How does an antibody grip a surface crowded with charges and amides, groups that water already satisfies? This site on a bacterial DUF4440 domain-containing protein spreads them across helices, strands and loops, with a few nonpolar side chains among them.

The target sequence: MQQTDLAPDRTQDIQTLEDLNRHYVRSAEQSDAAWYQEHLAEDFLSSHRDGSIVDRAGFLQRISGPYPGTNLQAVDVQIRLVGELALIHAGFRYKSLDGKWGSGRYTDIYARRQQRWLCVSAHFNRF

The starting antibody Fv: VH: EVQLVESGAEVKKPGSSVKVSCKASGGTFRRYEYTWVRQAPGQGLEWVGGFILLKGLRNYAQKFQGRVTITADESTSTAYMELTSLTSEDTAVYYCARDPRGYDETKYPWGQGTLVTVSS VL: DIQLTQSPSSLSASVGDRVTITCQASQDIFGWLNWYQQKPGKAPNLLIYDAKILQTGVPSRFRGSGSGTDFTFTISSLQPEDIATYYCQQTFDYPYTFGQGTRLEIK

All structures and outcomes here are computed, so experiments might tell a different story. Binder residues carry VH or VL and are numbered sequentially along each chain; all others are the target's. Each mutant is compared with its parent, the best design so far.

## VH 101 and 102

Are tyrosine in place of VH Arg101 and valine in place of VH Gly102 enhancing, neutral or detrimental? Strongly detrimental to predicted affinity.

The arginine forms a salt bridge with Glu29, lies against Asn71 and hydrogen-bonds to the Leu72 backbone, whereas tyrosine only grazes His23. The backbone bond from VH 102 moves from Arg26 to His23, the pose shifts, and several contacts with Gln30 disappear. Either edit could be responsible.

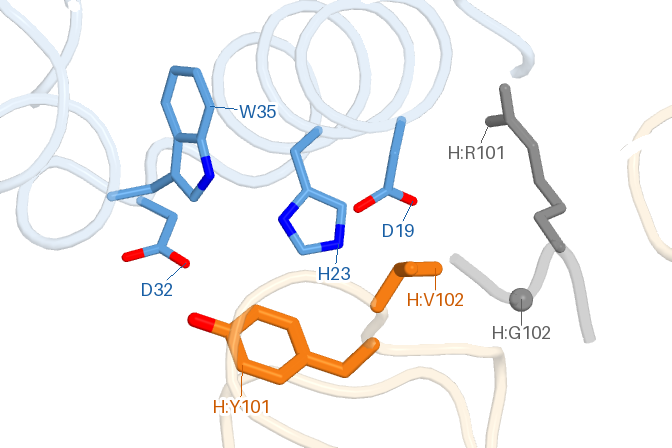
Tyrosine at VH 101 and valine at VH 102 near His23, with the old binder laid onto the new pose (old side chains gray, new orange, target blue). The close-ups each come from a single predicted structure, whose polar contacts are dashed; the text goes by what most predictions agree on, which may be fewer bonds.

## VH 101 and VL 49

Do leucine in place of VH Arg101 and lysine in place of VL Tyr49 undermine the parent? Yes, predicted binding falls sharply.

No reliable pose emerges. Leucine cannot pair with Glu29, which may matter, but the framework edit could also contribute, although VL Tyr49 has no consistent target contact.

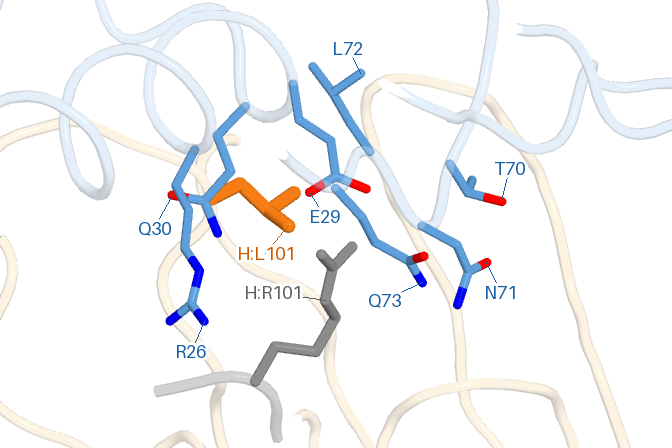
Leucine at VH 101, laid onto the parent's pose near Arg26, Glu29 and Asn71.

## VH 55, VL 92 and 93

Is binding lost with arginine in place of VH Lys55, tyrosine in place of VL Phe92 and leucine in place of VL Asp93? Yes, it is predicted to decline steeply.

In the parent, the lysine bonds to the Glu29 and Gly69 backbones, the phenylalanine meets Gln73, Arg93 and Trp101, and the aspartate pairs with Lys95. Leucine forfeits that charge pair, but the mutant's placement is too uncertain to explain more.

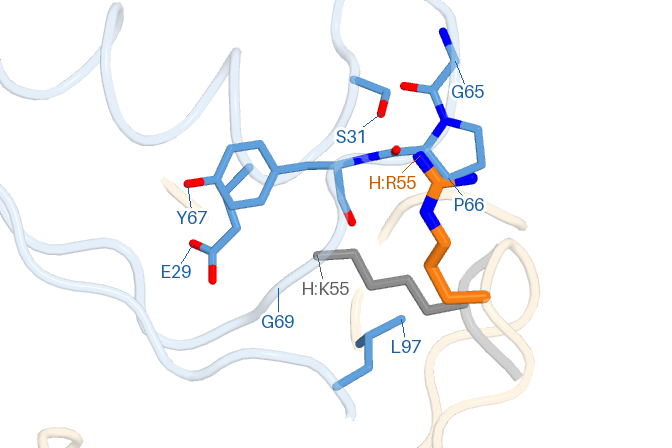
Arginine at VH 55, laid onto the parent's pose near Glu29 and Gly69.

## VH 103 and VL 32

Suppose we put proline in place of VH Tyr103 and phenylalanine in place of VL Trp32: what happens? Predicted binding increases, and this mutant becomes the parent.

Proline gives up a hydrogen bond to Gln30 but keeps contact with Arg26 and adds His23, perhaps while stiffening the loop. Phenylalanine rests against Gln73 as tryptophan does. Neither edit can claim the gain alone.

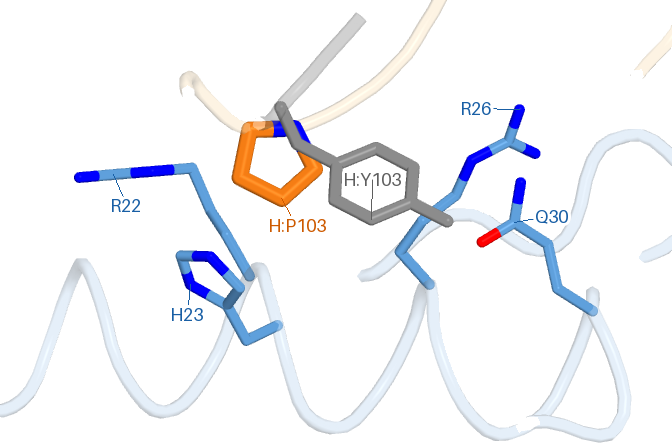
Proline at VH 103 with His23, Arg26 and Gln30.

## VH 105, VL 30 and 92

Gain, loss or no change from glycine in place of VH Glu105, tyrosine in place of VL Phe30 and alanine in place of VL Phe92? A predicted gain, and all three edits carry forward.

The pose shifts. Alanine leaves Gln73 and Trp101, and its backbone bonds to Lys95 instead of Asn71 and Gln73. Tyrosine keeps Arg93 and trades Val75 for Trp101, possibly using the vacated room. Glycine sheds only a faint touch on His23.

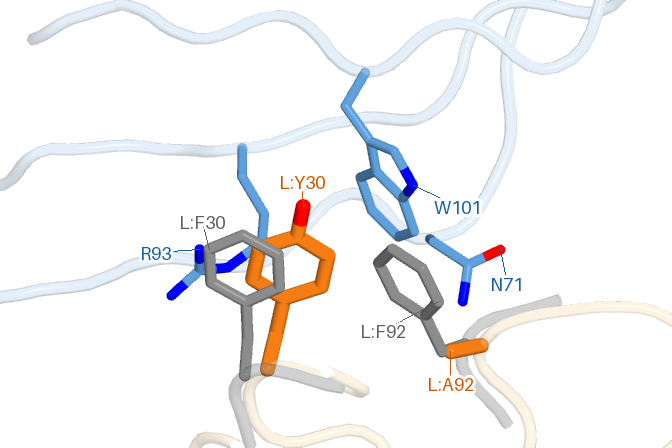
Alanine at VL 92 and tyrosine at VL 30 near Arg93 and Trp101, with the old binder laid onto the new pose.

## VH 31, VL 30 and 32

What is the likely effect of asparagine in place of VH Arg31, methionine in place of VL Tyr30 and tryptophan in place of VL Phe32? A loss in modelled binding.

Asparagine bonds to the Gln30 and Ser31 backbones but lacks arginine's packing against Gln30 and Asp32. Methionine keeps tyrosine's partners. Tryptophan gains Leu72 but loses Arg93 and Trp101, suggesting that the smaller ring fits better.

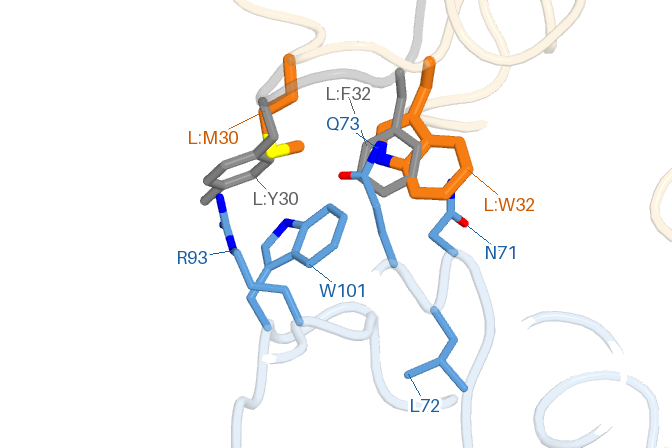
Tryptophan at VL 32 and methionine at VL 30 with Gln73, Arg93 and Trp101.

## VH 102 and VL 53

How would you classify aspartate in place of VH Gly102 with glutamine in place of VL Ile53? Neutral for predicted affinity, so the parent stays.

Glycine skims His23 and Arg26, and aspartate finds no lasting partner. Glutamine lies against Arg22 as isoleucine does. Salt bridges to Arg26 and Asp32 appear elsewhere, perhaps offset by lost contacts with Thr70 and Gln30.

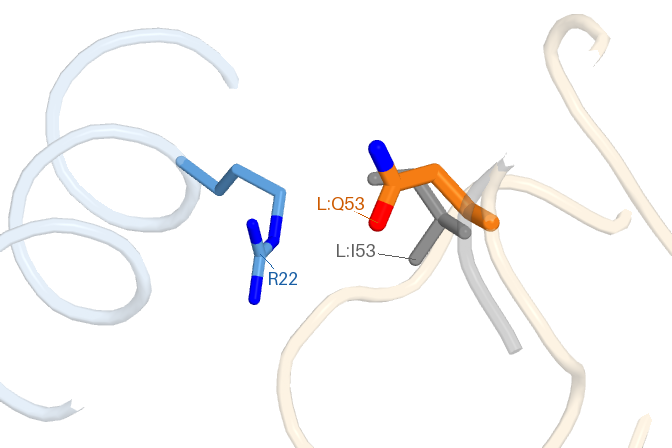
Glutamine at VL 53 beside Arg22.

## VH 57 and VL 53

Do serine in place of VH Leu57 and glutamine in place of VL Ile53 undermine what the parent does well? Yes, severely, by prediction.

Glutamine now adds a hydrogen bond to Arg22, but serine loses leucine's nonpolar contact with Leu97. Since the previous mutant tolerates this glutamine, serine is the likelier cause.

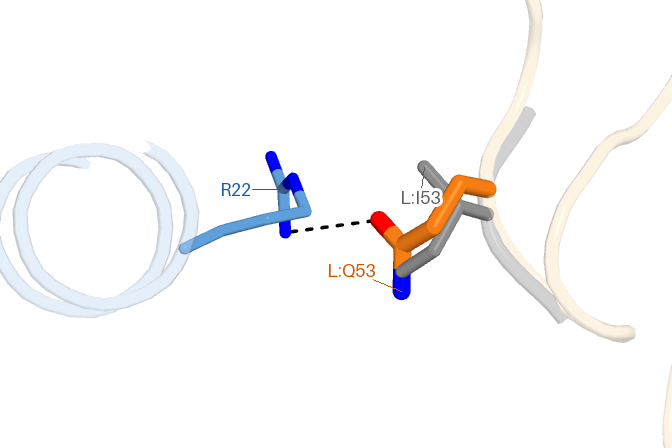
Glutamine at VL 53 with Arg22.

## VH 102, VL 30 and 49

Is binding lost with tyrosine in place of VH Gly102, leucine in place of VL Tyr30 and lysine in place of VL Tyr49? Yes, computed binding drops greatly.

This mutant cannot be placed with confidence, so the cause stays open. A ring may crowd glycine's spot near His23 and Arg26, leucine may cover Trp101 poorly, or lysine may repel Arg22.

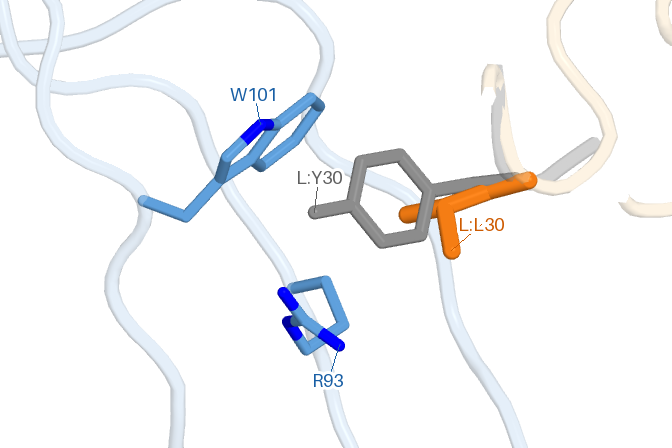
Leucine at VL 30 with Arg93 and Trp101.

## VH 101 and VL 50

What happens if we introduce glutamine in place of VH Arg101 and threonine in place of VL Asp50? Predicted binding decreases sharply.

Uncharged glutamine merely brushes Arg26, losing the Glu29 salt bridge and a backbone bond to Gln30. Threonine loses only a glancing contact with Gln73, so suspicion falls mainly on removing the arginine.

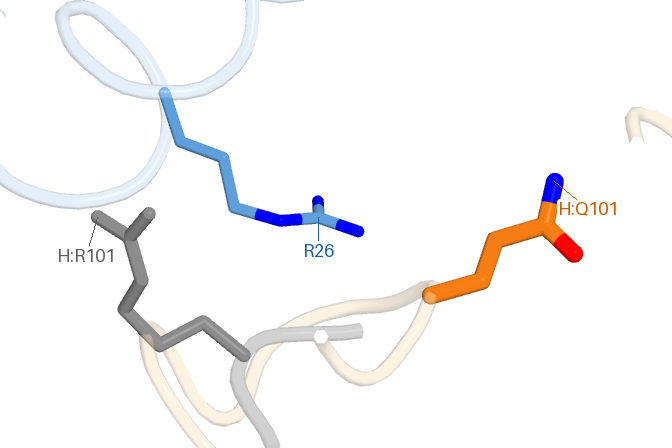
Glutamine at VH 101 near Arg26, with the old binder laid onto the new pose.

## VH 54, 101 and 103

Gain, loss or no change from serine in place of VH Leu54 and tyrosines in place of VH Arg101 and VH Pro103? Essentially no predicted change, and the parent stays.

Serine leaves Pro66, VH 101 loses its partners, and VH 103 still meets Arg26. In the shifted pose, however, VL Lys52 pairs with Glu18 and the VL Thr91 backbone bonds to Gln73. These may compensate for the missing arginine.

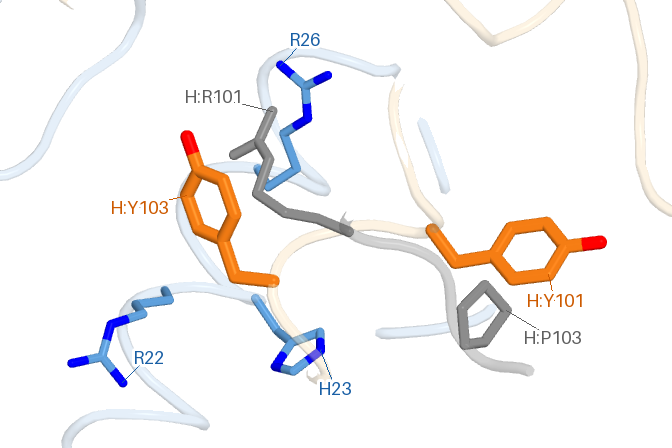
Tyrosines at VH 101 and VH 103 near His23 and Arg26, with the old binder laid onto the new pose.

## VH 31 and VL 31

What should we expect from asparagine in place of VH Arg31 and threonine in place of VL Gly31? No real change in modelled binding, and neither is kept.

Asparagine retains the bond to the Gln30 backbone but loses packing against Gln30 and Asp32. Threonine turns a marginal contact with Gln73 into a hydrogen bond, plausibly an even trade.

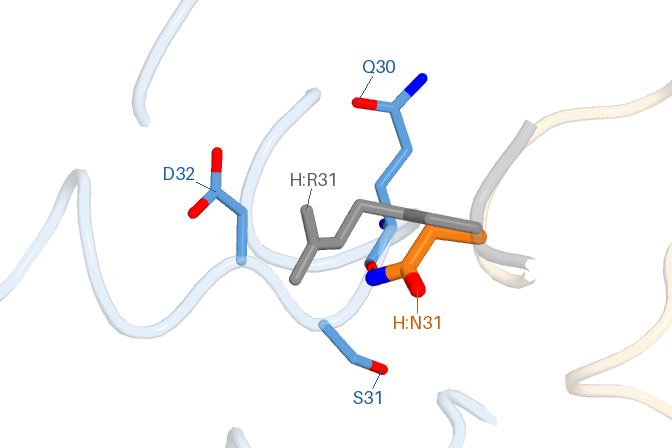
Asparagine at VH 31 with Gln30, Ser31 and Asp32.

## VH 99 and 103, VL 30

Enhancing, neutral or detrimental: alanine in place of VH Asp99, with leucines in place of VH Pro103 and VL Tyr30? Detrimental to predicted affinity.

Alanine loses a slight contact with Gln30, and VH 103 still rests on Arg26. The clearest change is at VL 30, which abandons Arg93 and Trp101 for Gln73. Those flat groups may prefer an aromatic neighbor.

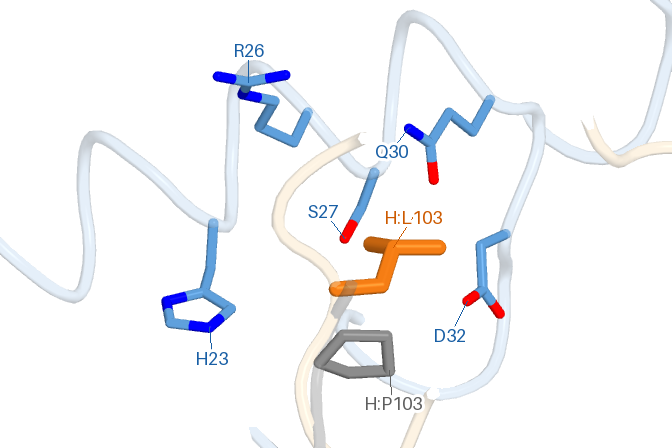
Leucine at VH 103 with His23, Arg26 and Gln30.

## VH 31, VL 30 and 92

Do asparagine in place of VH Arg31, tryptophan in place of VL Tyr30 and phenylalanine in place of VL Ala92 undermine the parent? Yes, expected binding is far weaker.

Phenylalanine reclaims Gln73 and Trp101 and loses the backbone bond to Lys95, while tryptophan exchanges Trp101 for Val75. Asparagine again loses packing, but that is tolerated alongside VL Thr31, so competition between the two large rings seems likelier.

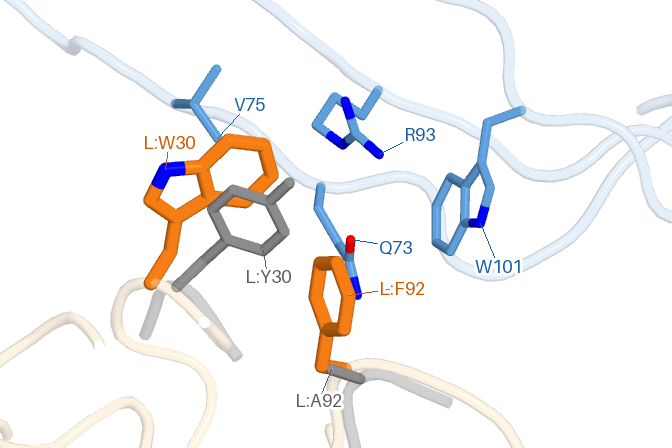
Phenylalanine at VL 92 and tryptophan at VL 30 near Val75 and Trp101, with the old binder laid onto the new pose.

## What the target wants

The best design is the fifth mutant, predicted to bind far better than the start. It carries VH Pro103, VH Gly105, VL Tyr30, VL Phe32 and VL Ala92.

Its sequence: VH: EVQLVESGAEVKKPGSSVKVSCKASGGTFRRYEYTWVRQAPGQGLEWVGGFILLKGLRNYAQKFQGRVTITADESTSTAYMELTSLTSEDTAVYYCARDPRGPDGTKYPWGQGTLVTVSS VL: DIQLTQSPSSLSASVGDRVTITCQASQDIYGFLNWYQQKPGKAPNLLIYDAKILQTGVPSRFRGSGSGTDFTFTISSLQPEDIATYYCQQTADYPYTFGQGTRLEIK

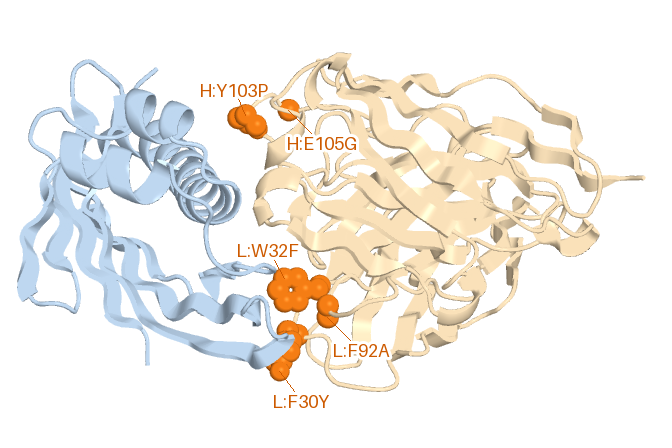
The final complex, with the target pale blue, the binder pale orange and changed side chains as orange spheres.

Because every mutant combines edits, preferences at single positions are inferences. On VH, the predictions favor arginine at 101 to pair with Glu29, leucine at 57 against Leu97, and proline at 103 against Arg26. VH Lys55 and VH Arg31 supply hydrogen bonds to the target's backbone, though the latter appears replaceable.

On VL, they favor tyrosine at 30 and phenylalanine at 32 against Arg93 and Trp101, a small residue at 92, and aspartate at 93 facing Lys95.

They disfavor replacing VL Tyr30, crowding that region with larger rings, making VH 57 small and polar, or putting lysine at VL 49. Removing VH Arg101 also accompanies large predicted losses, except in one mutant whose shifted pose finds another salt bridge.